# Substitutions in a minibinder directed at a Bordetella LprI-like protein

The target was an LprI-like N-terminal domain-containing protein from an unclassified Bordetella, and the sequence used may represent just one domain. Its binding site combined a helical surface with a pair of strands joined by a loop.

Target sequence: MTGMACGATDARAAGCAKPRSAFDQVYCSGNMFSQTNHDLNTAYADLRKHMKPSQQEMLRKGQKAWIRKREEQCSIEKPDGYYVNLDCAVSLTQERLSFIKERERECKRGGCEDSQLGG

Starting binder, 63 residues: MDEDGPWLKIQFRPSPSADYRYATVYVREGDRWVVIGTFEYRDDETPEIVIKAPKLLVVAALR

Structure prediction before any mutation:
Amino acid sequence: MTGMACGATDARAAGCAKPRSAFDQVYCSGNMFSQTNHDLNTAYADLRKHMKPSQQEMLRKGQKAWIRKREEQCSIEKPDGYYVNLDCAVSLTQERLSFIKERERECKRGGCEDSQLGG
Amino acid sequence: MDEDGPWLKIQFRPSPSADYRYATVYVREGDRWVVIGTFEYRDDETPEIVIKAPKLLVVAALR
């Protein structure tokens, strides 16, 4: 699976290397968020496979807390609407993906540490 | 905190049917909000929606 979908020489809606409009920016960042969020969910599921039920519960609580933190940092609810910063969401999700993948590598080496699972 | 964007605004609106909801999606461009789409969705079937151009799918961010 390659991430080279955005690179056409068309200067309009297809260009993600240098988006030219707000519409293109949202399209590109939205697709990046969707892919990264999917990768995170996949990595999260894979990590659980190496864990005891107590560790899975700690991880679940940590993941829910992280989801709320992403919401608080990257979005604002106002009377006139719900506002989301897509680059913020992408960046935080990429950080969490790296965290989850590192936890999986540690668990595979026999080192699942409970104190890091909730973070 | 990151104000450079892109920012997305989603306005959820009532619909004539209890089975559907309407959402209008805007992007920030300069000092204005520009509509990029309006769509219908079921509350219990679309917890996440992917935004795509030129056909807009709304990311139901965080929920």

Every structure here was modelled, and every gain, loss or neutral effect was calculated rather than measured.

In the starting model, the binder's first strand paired with the target's edge through backbone hydrogen bonds, from binder Pro6, Leu8 and Ile10 to target Leu86, Val84 and Tyr82, respectively. Binder Trp7 lay against target Ile76 and Tyr83, while its second and third strands met target Ala22, Phe23 and Val26. Each mutant was made from, and compared with, the best design so far.

## Pro47Asp

Pro47Asp was predicted to be advantageous and was carried forward. Neither residue at this helical position touched the target consistently. The binder shifted, and its Ile36 left target Phe23, so the contacts did not explain the gain.

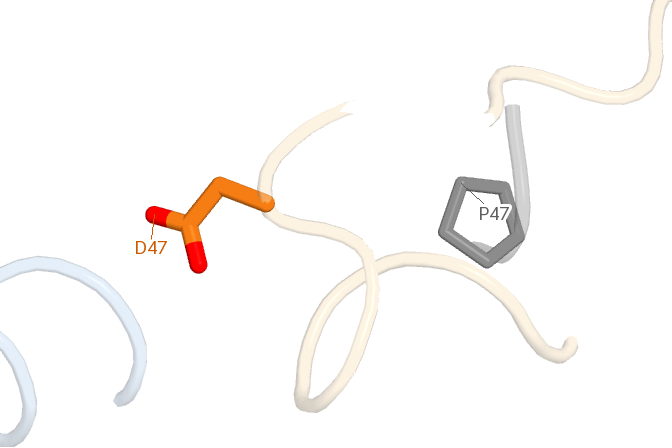
Pro47Asp, with the old binder laid onto the new pose; close-ups show old side chains in gray, new ones in orange and target residues in blue, though none is near enough here. Only one of the repeated predictions is pictured each time, with dashes for its possible hydrogen bonds; the description keeps to bonds found in a majority of the models.

## Lys9Asp and Glu29Thr

With Lys9Asp and Glu29Thr, predicted affinity decreased sharply, and no reliable complex emerged. Binder Lys9 had formed a salt bridge with target Asp80 and rested on Tyr83, while binder Glu29 had met target Ala22. Replacing attraction to Asp80 with repulsion was a plausible cause, although the second substitution may have contributed.

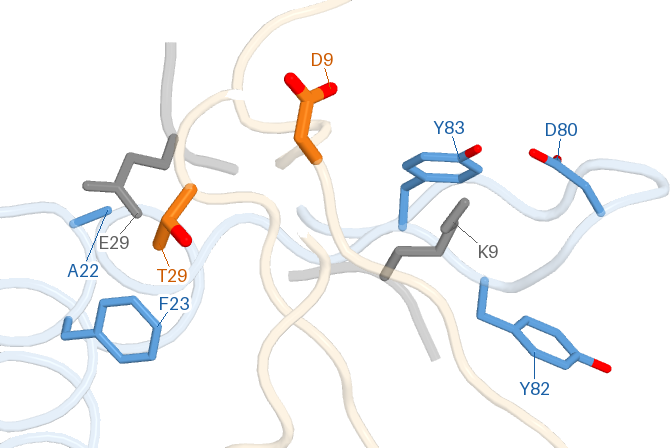
Lys9Asp and Glu29Thr laid onto the earlier pose, near target Ala22, Asp80 and Tyr83.

## Lys9Glu, Val50Ile and Ala53Arg

Together, Lys9Glu, Val50Ile and Ala53Arg were predicted to be severely damaging. The binder could not be placed with confidence. In its helix, Val50 had only grazed target Asn37 and Ala53 had lacked a regular partner, so suspicion again fell on an acid near target Asp80.

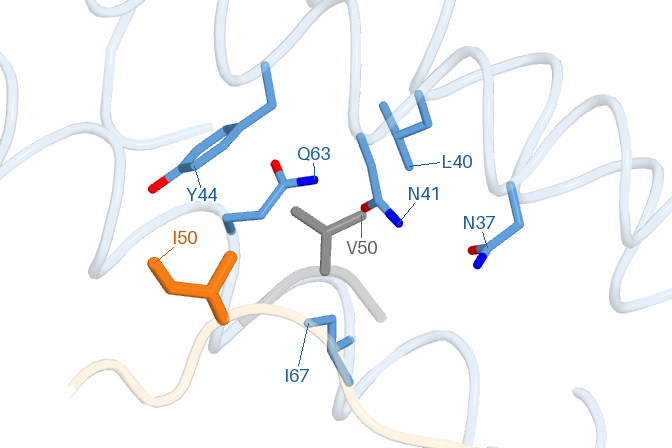
Val50Ile laid onto the earlier pose, near target Asn37, Leu40 and Ile67.

## Ile49Met, Leu57Phe and Val58Ile

The helix substitutions Ile49Met, Leu57Phe and Val58Ile were predicted to be tolerated, but were not retained. In a shifted pose, binder Met49 brushed target Asn41, position 58 lost its faint contact with target Ser34, and position 57 remained unengaged. These side chains apparently contributed little at this stage.

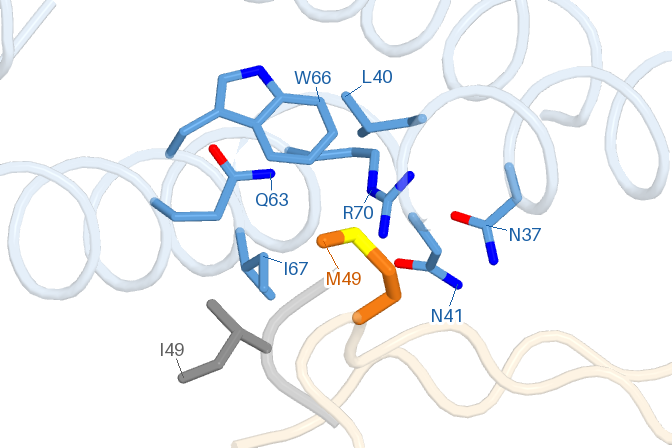
Ile49Met near target Asn41, Trp66 and Ile67, with the old binder laid onto the new pose.

## Ile51Leu

Ile51Leu left predicted affinity essentially unchanged and was set aside. Unlike the isoleucine, the leucine reached from the helix to target Asn37, Asn41 and Arg70, though only lightly. As the binder moved, its Ile36 replaced its Val27 against target Phe23, perhaps an even exchange.

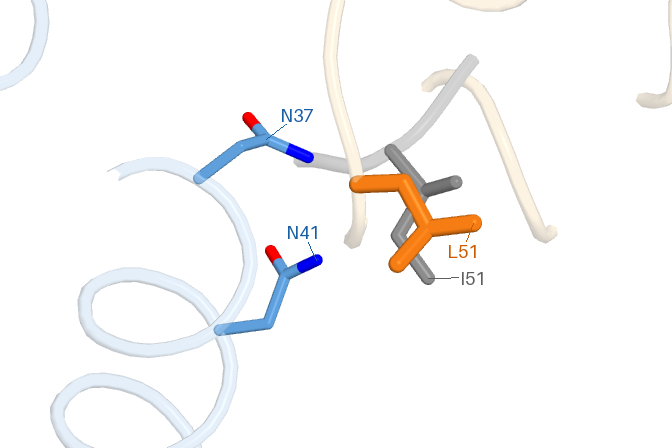
Ile51Leu beside target Asn37 and Asn41.

## Asp4Asn, Lys9Leu and Val27Tyr

The mutant carrying Asp4Asn, Lys9Leu and Val27Tyr was superior by the score and became the best design so far. Binder Leu9 gave up the salt bridge and lay against target Gly81 and Tyr83, showing that a positive charge was dispensable. On the second strand, binder Tyr27 met target Ala22, Phe23 and Val26, as valine had, and its ring may have covered this nonpolar patch more fully.

Binder Asn4 preserved a backbone hydrogen bond to target Asn85, while the pose shifted and binder Val34 left target Phe23. No single substitution could be credited.

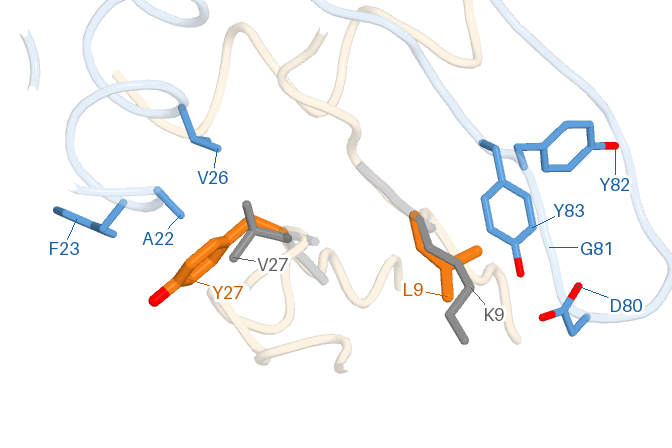
Val27Tyr and Lys9Leu with target Ala22, Phe23, Val26, Gly81 and Tyr83.

## Leu9Phe, Tyr27Arg and Val59Glu

Predicted affinity decreased steeply with Leu9Phe, Tyr27Arg and Val59Glu, and the model gave no trustworthy arrangement. Binder Val59 had by then no lasting target contact. A likelier culprit was Arg27, which would bring charge onto the hydrophobic patch around target Phe23, though the bulkier Phe9 could also have mattered.

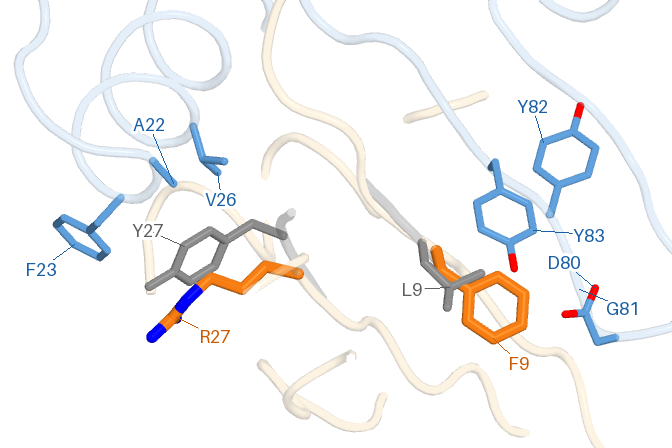
Leu9Phe and Tyr27Arg with target Phe23, Val26 and Tyr83.

## Glu29Ile

Glu29Ile alone was predicted to be highly damaging. The binder's glutamate had rested on target Ala22, whereas isoleucine met Phe23. The pose changed, separating binder Trp7 from target Ile76 and binder Tyr27 from target Ala22. The new hydrophobic contact thus appeared to come at the expense of established ones.

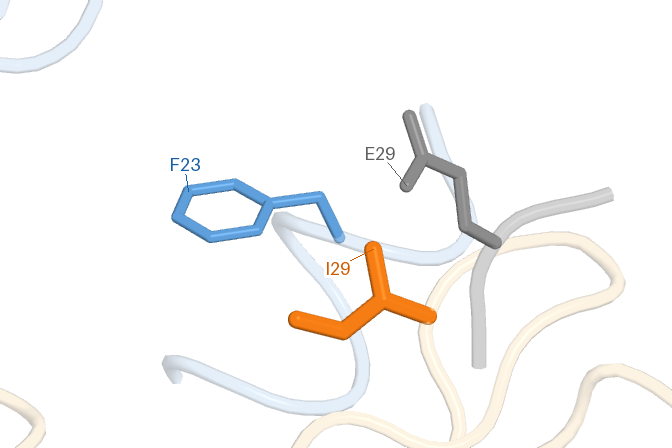
Glu29Ile beside target Phe23, with the old binder laid onto the new pose.

## Leu8Ala, Leu9Asp and Tyr27Glu

Combining Leu8Ala, Leu9Asp and Tyr27Glu gave a greatly inferior mutant by the score. No dependable complex was found. Alanine removed most of the side chain that had touched target Leu86, and the two acids replaced residues lying on target Tyr83 and Phe23. Any of these losses of nonpolar surface might have been responsible.

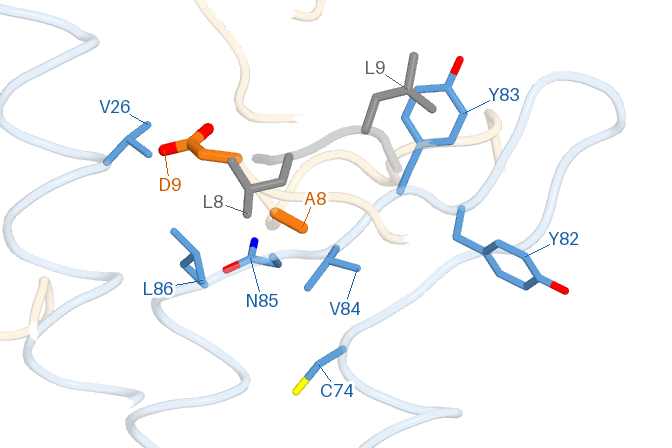
Leu8Ala and Leu9Asp laid onto the earlier pose, near target Tyr83, Val84 and Leu86.

## Leu8Val, Leu9Phe and Glu29Pro

Leu8Val, Leu9Phe and Glu29Pro together decreased predicted affinity. Binder Val8 kept the backbone bond to target Val84 and added contact with Val26, while binder Phe9 spread across target residues 80 to 83. However, the pose moved, binder Gln11 lost its hydrogen bond to the target Asp80 backbone, and binder Pro29 scarcely reached target Ala22. Proline, lacking an amide hydrogen, may also have disturbed the binder's sheet.

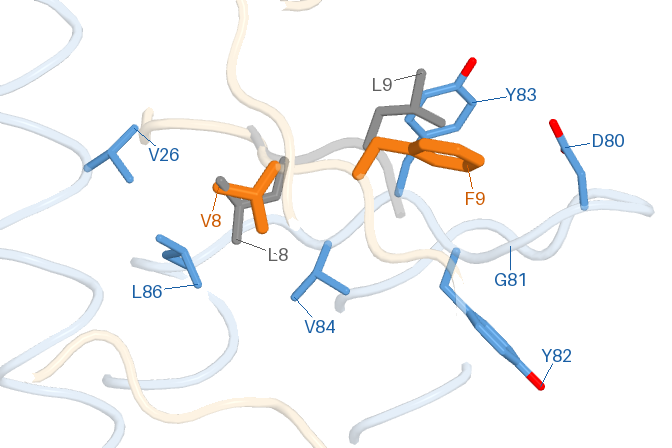
Leu8Val and Leu9Phe with target Val26, Asp80, Tyr83 and Val84.

## Asn4His, Tyr27Ile and Val59Phe

The set Asn4His, Tyr27Ile and Val59Phe was predicted to be damaging. In the altered pose, binder His4 lacked the earlier backbone hydrogen bond to target Asn85, and binder Ile27 retained target Phe23 and Val26 but missed Ala22. Binder Phe59 found no steady partner to offset these losses, either of which could have caused the decline.

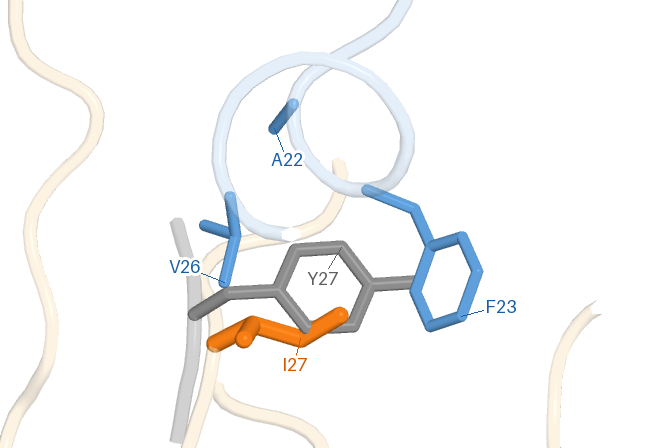
Tyr27Ile with target Ala22, Phe23 and Val26.

## Gln11Leu, Tyr27Lys and Lys55Arg

A large decrease in predicted affinity followed Gln11Leu, Tyr27Lys and Lys55Arg. The binder's placement became uncertain. Its Lys55 had been unengaged, but its Gln11 had hydrogen-bonded to the target Asp80 backbone, which a leucine side chain cannot do. Binder Lys27, like arginine and glutamate before it, probably suited the nonpolar patch poorly.

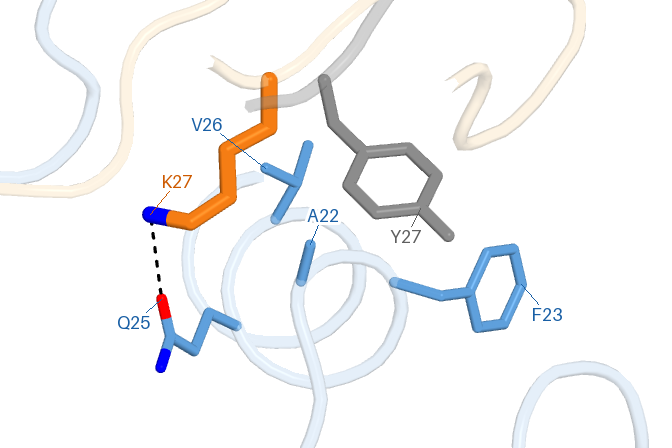
Tyr27Lys with target Ala22, Phe23 and Val26.

## Gly5Glu, Ile36Val and Pro54Ala

Predicted affinity increased with Gly5Glu, Ile36Val and Pro54Ala, and all three were kept. In the binder's opening loop, Glu5 hydrogen-bonded to target Asn85, which glycine had merely skimmed. Binder Val36 gave up a marginal contact with target Val26, while Ala54 settled against target Gly30, where the missing side chain leaves room for a close approach.

Removing proline may also have regularized the binder's helix. The pose shifted, bringing binder Met1 onto target Tyr83, binder Pro6 onto target Asp87, and binder Glu48 into a salt bridge with target Arg70. The individual contributions remained unresolved.

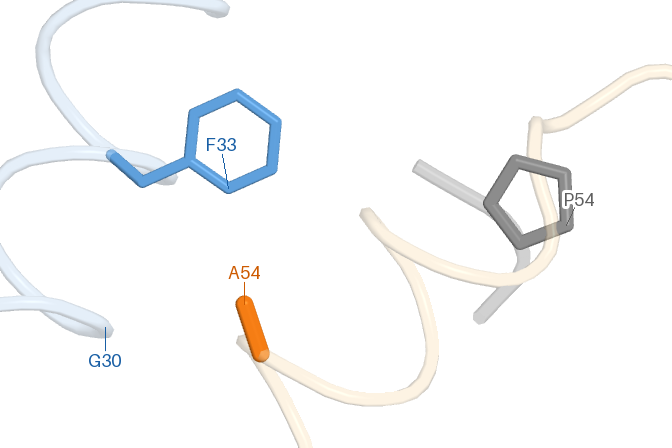
Pro54Ala near target Gly30 and Phe33, with the old binder laid onto the new pose.

## Leu8Ile and Leu9Ile

Leu8Ile and Leu9Ile were predicted to be neutral and were not adopted. Binder Ile8 kept the backbone pairing and touched target Val26 and Val84 as well as Leu86. Binder Ile9 reproduced leucine's contacts, while binder Ile49 left target Tyr82. Either isomer seemed to supply suitable hydrophobic bulk.

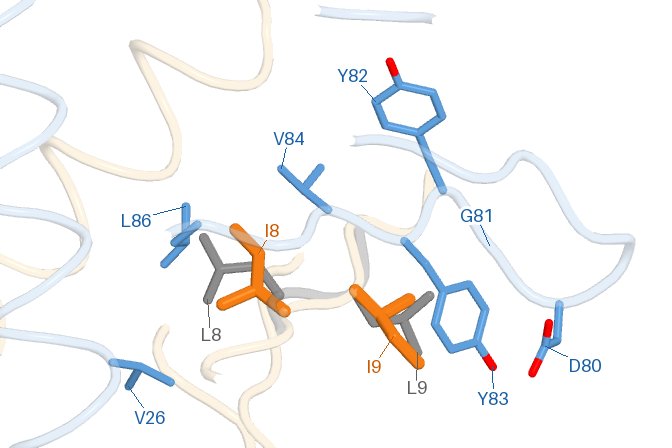
Leu8Ile and Leu9Ile with target Val26, Tyr83, Val84 and Leu86.

## Val50Pro and Val58Ile

The pair Val50Pro and Val58Ile was predicted to be advantageous, yielding a new best design so far. Both helical positions kept their partners: target Phe33 and Val84 for position 50, and target Tyr27 and Asn31 for position 58. Elsewhere, binder Phe12 replaced Ile49 against target Tyr82, and binder Asp47 reached target Ile67, though close to the like-charged Glu71. The salt bridge to target Arg70 disappeared. These mixed changes offered no clear explanation for the gain.

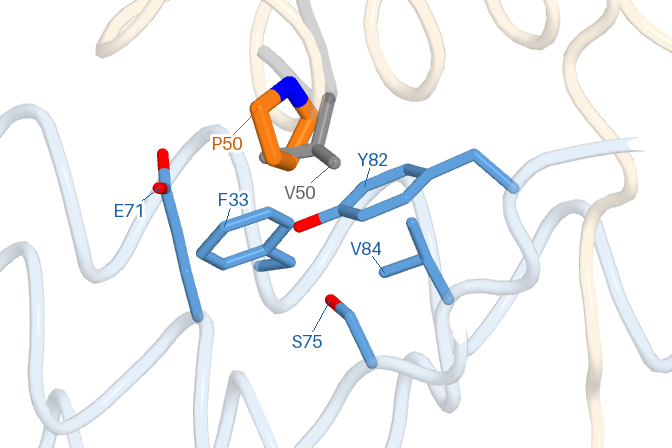
Val50Pro with target Phe33, Tyr82 and Val84.

## Glu5Asn, Leu9Asp and Ile10Arg

By the score, the mutant with Glu5Asn, Leu9Asp and Ile10Arg was far inferior. It had no convincing docked structure. Binder Glu5 had bonded to target Asn85, and binder Leu9 and Ile10 had lain against target Tyr83 and Tyr82, respectively. Two adjacent charges probably suited this aromatic edge badly, with Asp9 also liable to repel target Asp80.

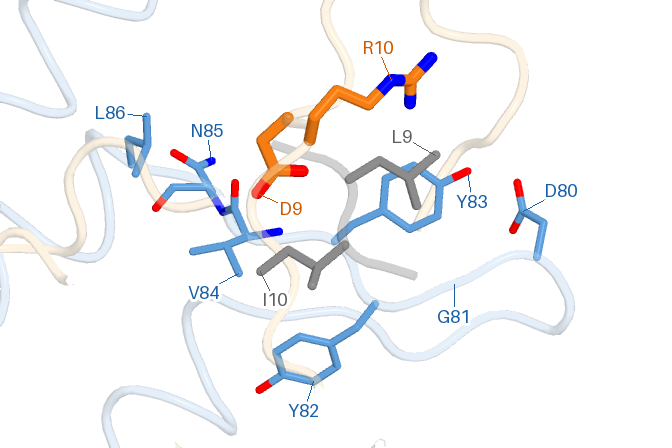
Ile10Arg and Leu9Asp laid onto the earlier pose, near target Asp80, Tyr82 and Tyr83.

## Leu8Tyr and Ile10Trp

Leu8Tyr with Ile10Trp was predicted to be strongly damaging. Both residues kept their backbone bonds; binder Tyr8 added a hydrogen bond to target Ser29, and binder Trp10 lay against target Val84 instead of Tyr82. The shifted binder gained contacts from its Trp7 to target Cys74 and its Phe12 to target Asp80. However, binder Pro6 lost target Val26, Ser29 and its backbone bond to Leu86, suggesting that the large rings had pried that end of the strand away.

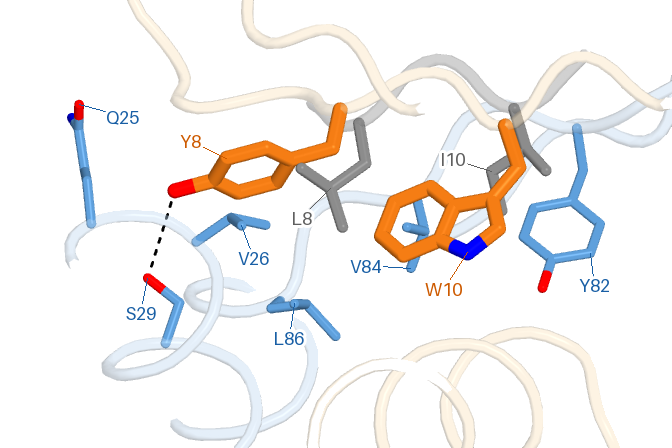
Leu8Tyr and Ile10Trp near target Ser29, Tyr82 and Val84, with the old binder laid onto the new pose.

## The resulting design

The best design overall carried Asp4Asn, Gly5Glu, Lys9Leu, Val27Tyr, Ile36Val, Pro47Asp, Val50Pro, Pro54Ala and Val58Ile. It was far superior to the start by the score, with a confidently modelled interface. Its helix lay along the target's helical surface, and its Asp47 formed a salt bridge with target Lys64.

Final sequence: MDENEPWLLIQFRPSPSADYRYATVYYREGDRWVVVGTFEYRDDETDEIPIKAAKLLIVAALR

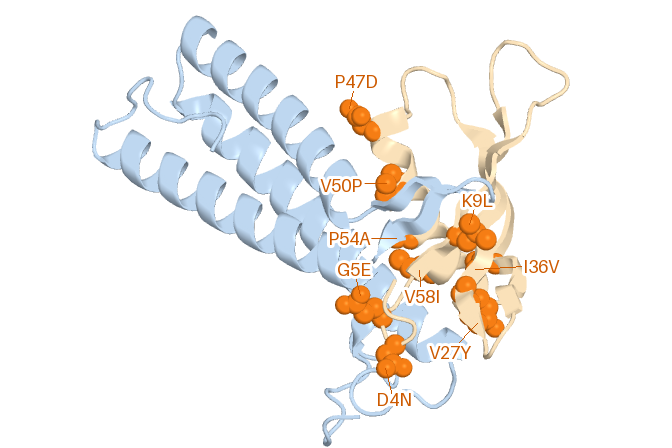
The final complex, with the target in pale blue, the binder in pale orange and side chains that differ from the start as orange spheres.

## What this target asks of a binder

The predictions favored a strand paired with target Tyr82, Val84 and Leu86, using binder Pro6, the aromatic Trp7 and medium-sized aliphatic residues at positions 8 to 10. Polar Glu5 and Gln11 supplied flanking hydrogen bonds. On the binder's second strand, they favored tyrosine at 27, covering target Ala22, Phe23 and Val26, with glutamate retained at 29. In its helix, the preferred design had nonpolar residues: Pro50 and Ile51 against target Phe33, a small Ala54 opposite target Gly30, and Leu57, Ile58 and Ala61 around target Tyr27.

The predictions disfavored acids at binder position 9, charges at 27, paired large aromatics at 8 and 10, and isoleucine at 29. Only the last was tested alone, so the others remained inferences from combined substitutions. Added contacts were generally not favored when they displaced the strand's hydrogen bonds or the established hydrophobic packing.